# A helical minibinder against a clostridial DGC domain

This site on a DGC domain-containing protein from Clostridia presents a binder with a chemically mixed surface. Nonpolar side chains lie beside exposed loop backbone, and a phenylalanine sits among flexible lysines. A binder has to cover the greasy parts while accommodating their polar neighbours.

The target sequence is: MKIGILPCQGACNVGVMTNKVALNLVDNETVNMVCPLGLPLGIKNIIDMANVNEKHIALNGCPVKCASKALESAGITEYKEITLTSDFDIPKNKNFKDETNIDNVEAKVKDVIDEFLSEQKG

The starting binder, 86 residues long, is: SGELMRAADNYLDAVDRVVKDPDKYDDLMTAESNFMGAVEDAAENSDNMDPQVVDAFADRAEDVSELAMEKIFAKAEELKAEKLHN

The predicted pose of the binder on its target:
């Protein structure tokens, strides 16, 4: 099974946290980074690479939900949506070093990955 | 620092180019990577900087990031509308 993870590209605390969590979990075998910038632009190679994954996780920082929107723009409507501001009550700010609750965010994403992998075995 | 401001300007320029010509997406990825690296470098050095300077850099970085995403998704809406007419 291949799982695509899309972080938020926002220059704010929650955006930086989504990138850090995604980078910690990508192994380039099962969990793969999917670029949210190429999908909305209709870049065929990016869309084809995204569609290699059987499952997707949209890891959004804020209610704009850029990662979810990127998947939707490519016709990918089945994905696990996580939004840091609402799901973890993390207030958005401009302190790029503020990693409040990042361990809980990573743990949740790991749980989703494990759930996807257990579904494949069953 | 001037590196963040320069990387921010380069990122917006790359967004403007890719909106006109999607084949420029490699240039966009490079500019975005450089921009996020400059953001991380500024964050690493923020404790040694004037707080007003840190706030100005953070404001610019957020504005640039939001504007870039707005332009990209606006282009996505144009492309979707074109498909419906074709």
């Amino acid at each position: 099974m291949k799982i695509g993870i899309l972080p938020c590209q926002g220059a704010c605390n929650v955006g930086v946290m989504t990138n850090k969590v995604a980078l910690n979990l990508v192994d380039n075998e099962t969990v793969n980074m999917v670029c949210p910038l190429g999908l909305p632009l209709g870049i065929k190679n990016i869309i084809d690479m995204a569609n290699v994954n059987e499952k997707h996780i949209a890891l959004n920082g804020c209610p704009v939900k850029c990662a979810s929107k990127a998947l939707e723009s490519a016709g990918i409507t089945e994905y696990k949506e996580i939004t840091l501001t609402s799901d973890f009550d993390i207030p958005k700010n401009k302190n790029f070093k503020d990693e409040t609750n990042i361990d809980n965010v990573e743990a949740k994403v790991k749980d989703v990955i494990d759930e996807f992998l257990s579904e494949q075995k069953g | 620092s001037g590196e963040l401001m320069r990387a921010a300007d380069n990122y917006l320029d790359a967004v403007d180019r890719v909106v006109k010509d999607p084949d420029k997406y490699d240039d966009l990825m490079t500019a975005e990577s450089n921009f996020m690296g400059a953001v991380e470098d500024a964050a690493e050095n923020s404790d040694n900087m004037d707080p007003q300077v840190v706030d100005a850099f953070a404001d610019r970085a957020e504005d640039v990031s939001e504007l870039a995403m707005e332009k990209i998704f606006a282009k996505a809406e144009e492309l979707k509308a074109e498909k419906l007419h074709n």

All structures and outcomes here come from computation, and none from experiment. Each round makes one replacement in the parent, meaning the best design so far. The binder meets the target mainly through its second and third helices.

## The middle of helix 2

With M36L, the binder is predicted to bind the target about as tightly as before. Methionine and leucine both merely graze target Gln9, so the change of shape probably has little surface to act on. Elsewhere, binder Ser46 gains a hydrogen bond to target Lys97, while the losses include the salt bridge from binder Glu62 to target Lys92. Met36 stays.

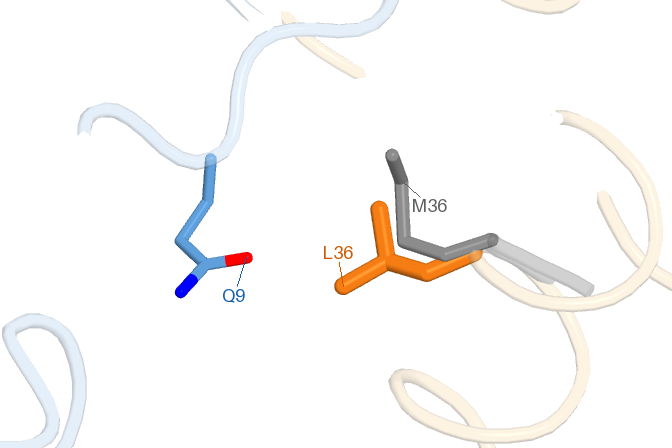
M36L beside target Gln9, with the old side chain in gray, the new one in orange and target residues in blue. In every panel, a dashed line is a polar contact in that particular model; the description keeps to bonds found in a majority of the models.

The model output for E40L is essentially unaltered binding. Binder Glu40 has no lasting contact, whereas leucine reaches target Val16 and Lys20. That added packing may be offset elsewhere, since binder Ala58 leaves target Lys94 and binder Ser65 loses its hydrogen bond to the backbone of target Gln9. The replacement is not kept.

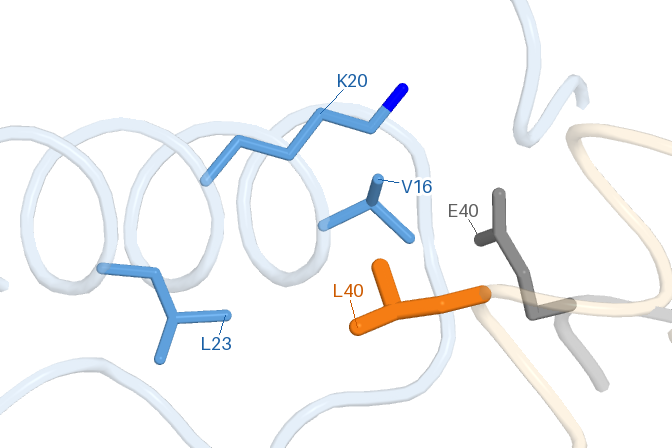
E40L with target Val16, Lys20 and Leu23.

## Helix 3 opposite target Cys66

In the F73V variant, the binder's predicted hold on the target is weaker. Binder Phe73 lies against target Pro40, Cys66, Lys69 and Ala70, and with valine the complex cannot be modelled reliably. A short, branched side chain presumably fails to span the surface that the ring covers, and Phe73 is retained.

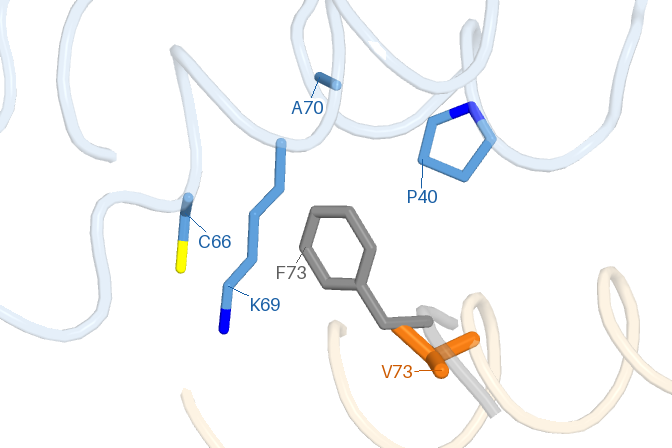
F73V with target Pro40, Cys66, Lys69 and Ala70.

The computed binding outcome for M69V, set beside the parent, is a wash. Binder Met69, a helical turn from Phe73, rests on target Leu37 and Cys66, while valine only brushes these and Val64. Binder Glu32 also loses its packing on target Leu37. Close packing at position 69 therefore seems dispensable, though the parent keeps methionine.

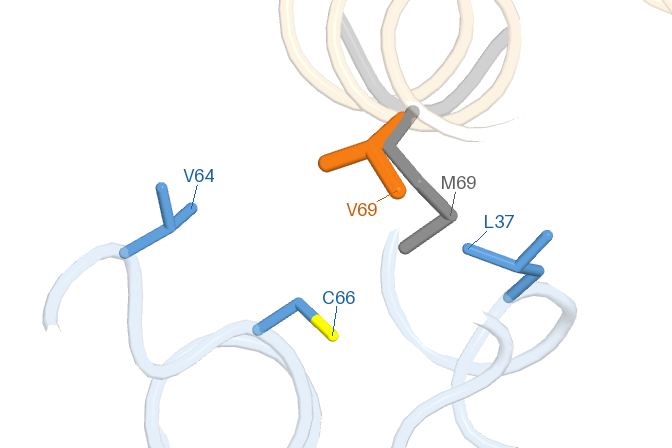
M69V with target Leu37, Val64 and Cys66.

In the F73R variant, predicted recognition of the target is poorer than in the parent. No dependable binding arrangement emerges, so there are no new contacts to inspect. Arginine has the reach that valine lacks, but its flexible, charged side chain is probably a poor substitute for a ring on a largely nonpolar patch that includes target Lys69. The replacement is dropped.

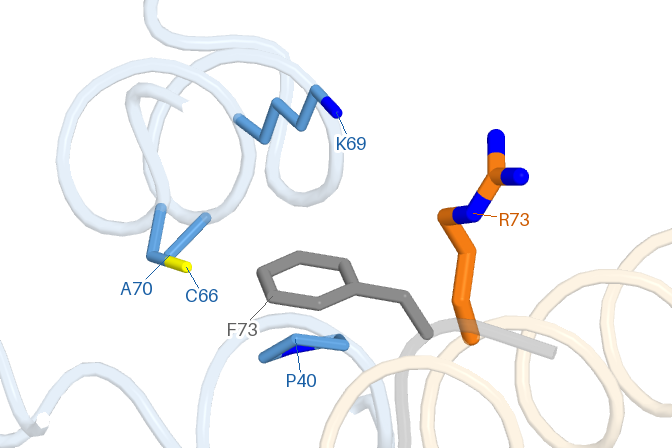
F73R with target Pro40, Cys66, Lys69 and Ala70.

## Along helix 2 and into the following loop

With E40A, the binder appears in the model to bind just as tightly. Neither glutamate nor alanine makes a persistent contact, and binder Ala58 again comes away from target Lys94. Together with the leucine result, this suggests that position 40 is fairly indifferent to size and charge. Glu40 remains.

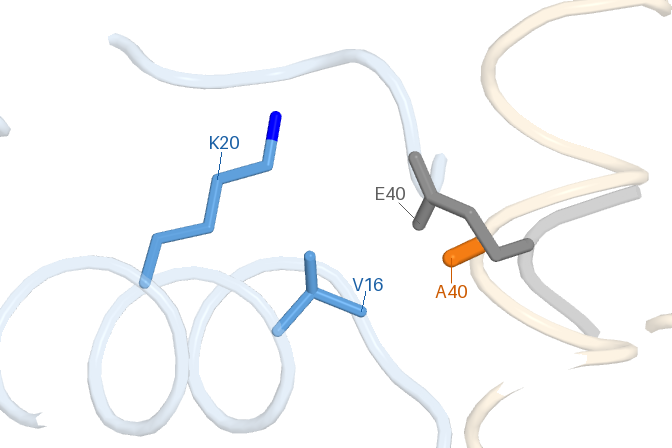
E40A with target Val16 and Lys20.

For Y25I, the model returns much the same binding. Binder Tyr25 sits against target Ile43, and isoleucine does likewise, so a smaller aliphatic group can apparently do the same job. New contacts from binder Pro22 to target Ile43 and from binder Ala43 to target Lys97 bring no clear advantage, and the parent stands.

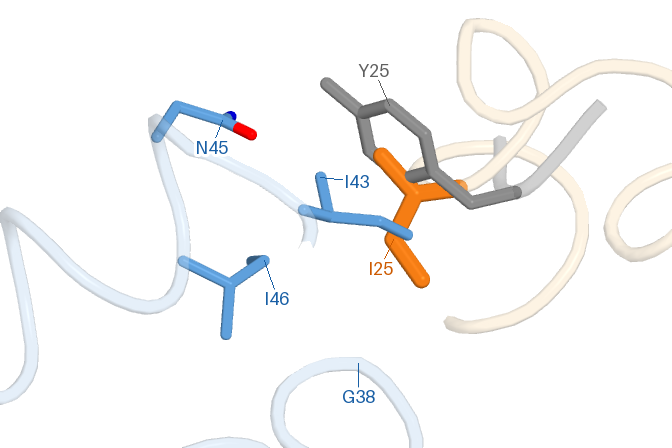
Y25I with target Gly38, Ile43, Asn45 and Ile46.

In the D47S variant, the binder's computed hold is unchanged. Asp47, in the binder loop after helix 2, forms a salt bridge with target Lys97. Serine gives this up, while binder Ala43 picks up packing on that lysine. Exposed ion pairs often contribute little because water solvates both partners well, which may be the case here. Asp47 is kept.

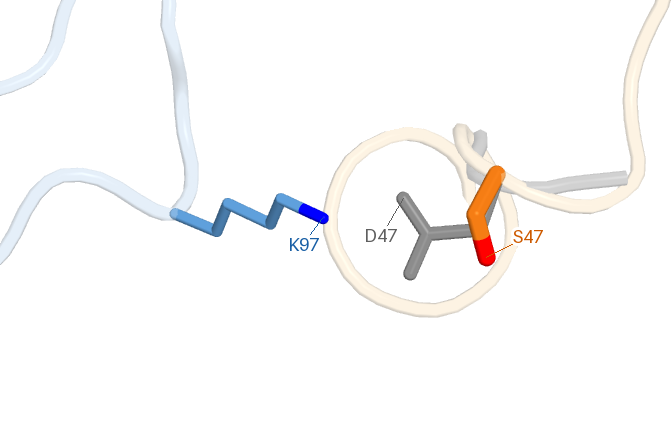
D47S with target Lys97.

Set against the parent, L28S is predicted to be neither a gain nor a loss. Binder Leu28 only skims target Leu37 and Leu41, and serine has no regular partner on the target. Binder Met29 also separates from target Cys35, as does binder Ala58 from target Lys94. Leu28 stays, although it seems peripheral to the interface.

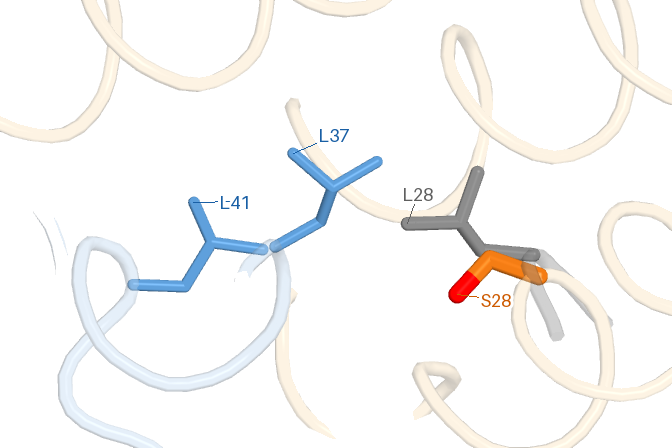
L28S with target Leu37 and Leu41.

## The surface around target Pro40 and Ile43

In the F73K variant, modelled recognition of the target falls below that of the parent. As with valine and arginine, the binder cannot be placed with confidence. Lysine offers a thin, charged chain where the ring covers target Pro40 and its neighbours. The likeliest common explanation is the loss of a broad nonpolar face, and Phe73 is retained.

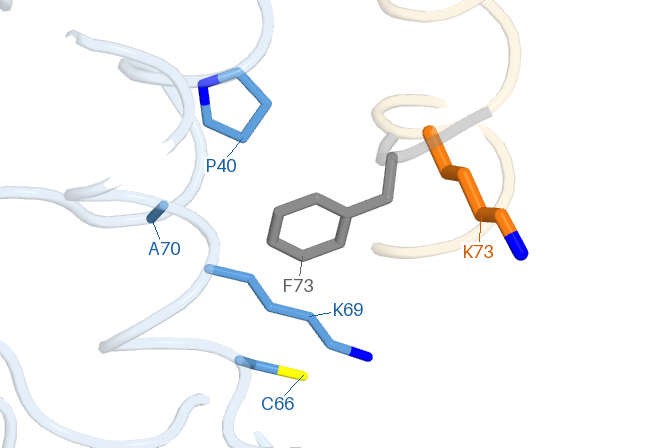
F73K with target Pro40, Cys66, Lys69 and Ala70.

With Y25F, the binder is predicted to bind far more tightly. Where tyrosine packs only against target Ile43, phenylalanine settles among Gly38, Leu41, Ile43 and Ile46. The sole chemical difference is the hydroxyl, which is costly to bury without a hydrogen-bond partner. Removing it plausibly lets the ring seat fully in a nonpolar recess that isoleucine lacks the reach to fill. This variant becomes the parent.

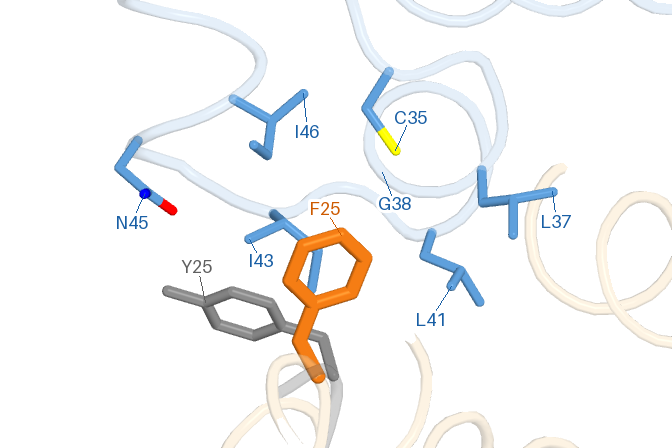
Y25F with target Cys35, Leu37, Gly38, Leu41, Ile43, Asn45 and Ile46.

The model output for F25W is severely impaired binding. Tryptophan keeps contact with target Ile43 and Ile46 but loses Gly38 and Leu41, suggesting that the larger ring cannot sit where phenylalanine does. Packing gained elsewhere, by binder Tyr11 on target Leu37 and by binder Ala42 and Phe57 on target Phe96, does not compensate. Phe25 stays.

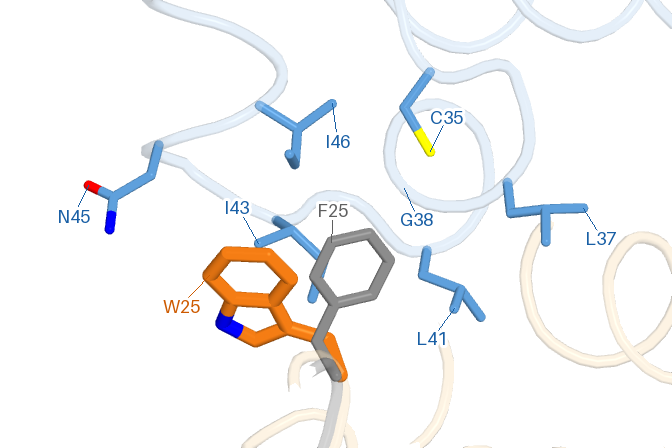
F25W with target Cys35, Leu37, Gly38, Leu41, Ile43, Asn45 and Ile46.

## The target loop carrying Phe96

In the A42V variant, the binder's predicted hold is stronger. Ala42, on binder helix 2, makes no sustained contact, while valine's extra methyl groups reach target Phe96. Binder Phe57 also meets that ring and binder Ala43 gains target Lys97, although binder Glu62 loses its salt bridge to target Lys92. Fuller enclosure of the target's aromatic ring is the probable benefit. Val42 joins Phe25 in the new parent.

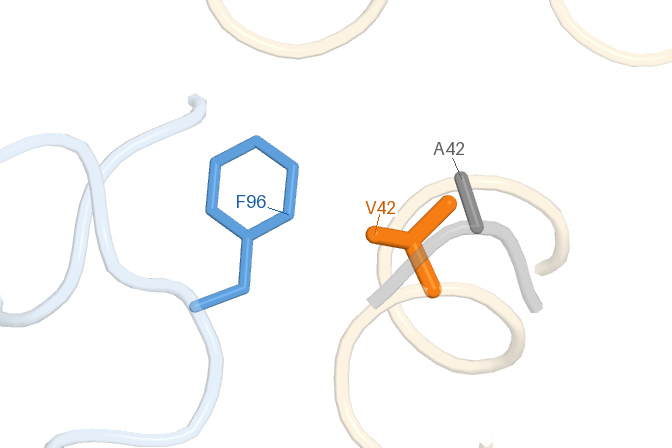
A42V with target Phe96.

The computed outcome for V39L, compared with this parent, is a draw. Binder Val39, about a turn from Val42, already touches target Phe96. Leucine preserves that contact and extends to target Ala11, against which binder Ser65 now packs as well. Valine may already supply the useful coverage, and it remains in place.

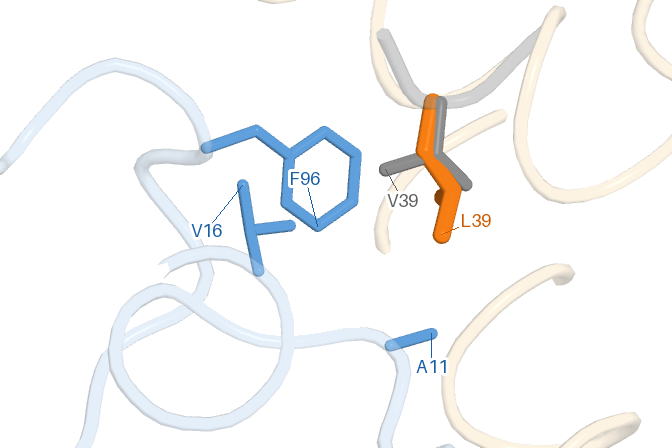
V39L with target Ala11, Val16 and Phe96.

## Around target Gln9 and Leu41

In the E32H variant, predicted recognition is about equal to the parent's. Glu32, on binder helix 2, leans on target Leu37. Histidine does too, and adds both packing and a hydrogen bond with target Gln9. Such a bond replaces others made to water, which could explain the lack of net benefit. The replacement is not carried forward.

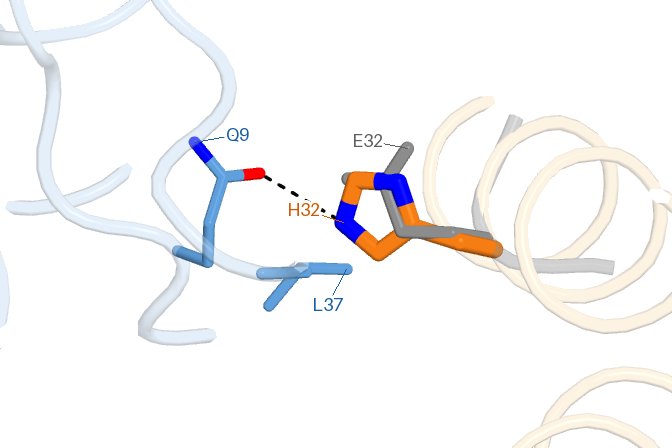
E32H with target Gln9 and Leu37.

With P22L, the binder is expected to bind about as tightly as the parent. Pro22, in the binder loop before helix 2, has only glancing contact with target Ile43. Leucine lies against target Leu41 instead, and binder Ser65 gains contact with target Gly10. Binder Val18, Phe25 and Ile72 already cover target Leu41, perhaps leaving little to gain. Pro22 is kept.

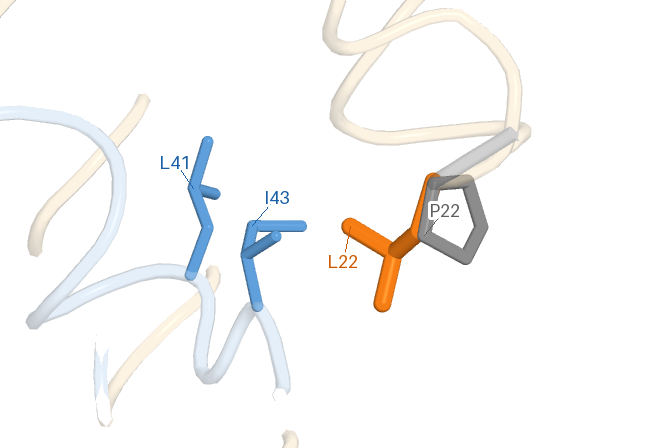
P22L with target Leu41 and Ile43.

For F25Q, the model reports much weaker binding. Glutamine keeps only the contact with target Ile43, giving up Gly38, Leu41 and Ile46, and binder Ala43 parts from target Lys97. A flexible side chain ending in a polar amide presumably has neither the shape nor the chemistry to occupy this nonpolar recess. Phe25 remains in the parent.

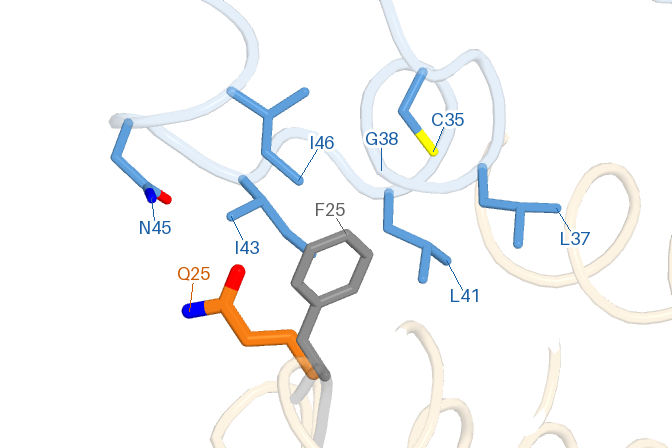
F25Q with target Cys35, Leu37, Gly38, Leu41, Ile43, Asn45 and Ile46.

In the S65H variant, the modelled hold on the target is essentially the same. Ser65, on binder helix 3, hydrogen-bonds to the backbone of target Gln9 and Ala11. Histidine exchanges those bonds for packing against target Gly10, and the two ways of meeting this loop may be of similar worth. The parent retains serine.

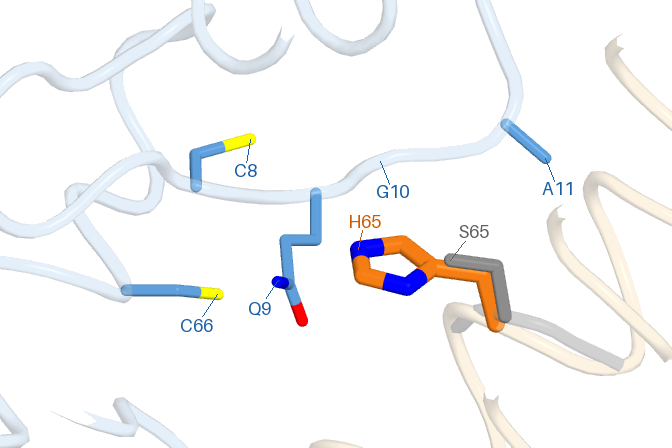
S65H with target Cys8, Gln9, Gly10, Ala11 and Cys66.

## The interface as a whole

The best design overall carries Y25F and A42V. It is predicted to bind far better than the starting binder, and its interface is modelled with confidence.

Its sequence is: SGELMRAADNYLDAVDRVVKDPDKFDDLMTAESNFMGAVEDVAENSDNMDPQVVDAFADRAEDVSELAMEKIFAKAEELKAEKLHN

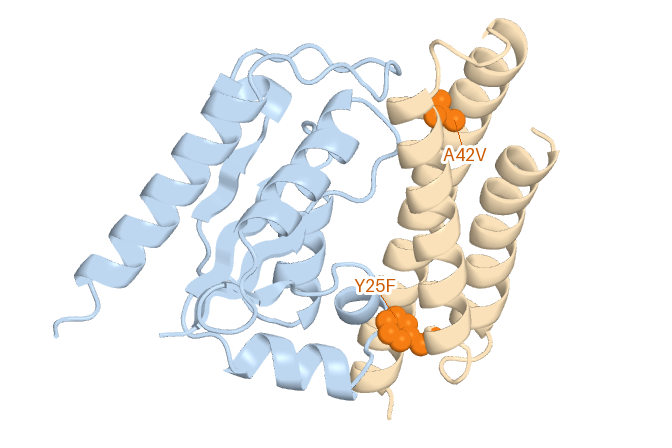
The whole final complex, with the target in pale blue, the binder in pale orange and the side chains changed by Y25F and A42V as orange spheres.

The predictions favor a binder that fits nonpolar side chains closely to three parts of this target. At binder position 25, they favor phenylalanine, lying among target Gly38, Leu41, Ile43 and Ile46. Tyrosine, isoleucine, tryptophan and glutamine all cover less of that recess, so shape appears to matter along with nonpolar character. At binder position 73, they favor keeping the phenylalanine that spans target Pro40, Cys66, Lys69 and Ala70, though no other ring is tested there. At binder position 42, they favor valine over alanine, helping binder Val39, Ala43, Phe57 and Ala58 to surround target Phe96.

The other positions tested are more forgiving in the model. Giving up the salt bridge of binder Asp47 or the hydrogen bonds of binder Ser65 has little computed effect, as does adding contacts at binder positions 22, 32, 39 or 40. The replacements to avoid, on these predictions, are polar, undersized or oversized side chains at position 25, and short or positively charged ones at position 73.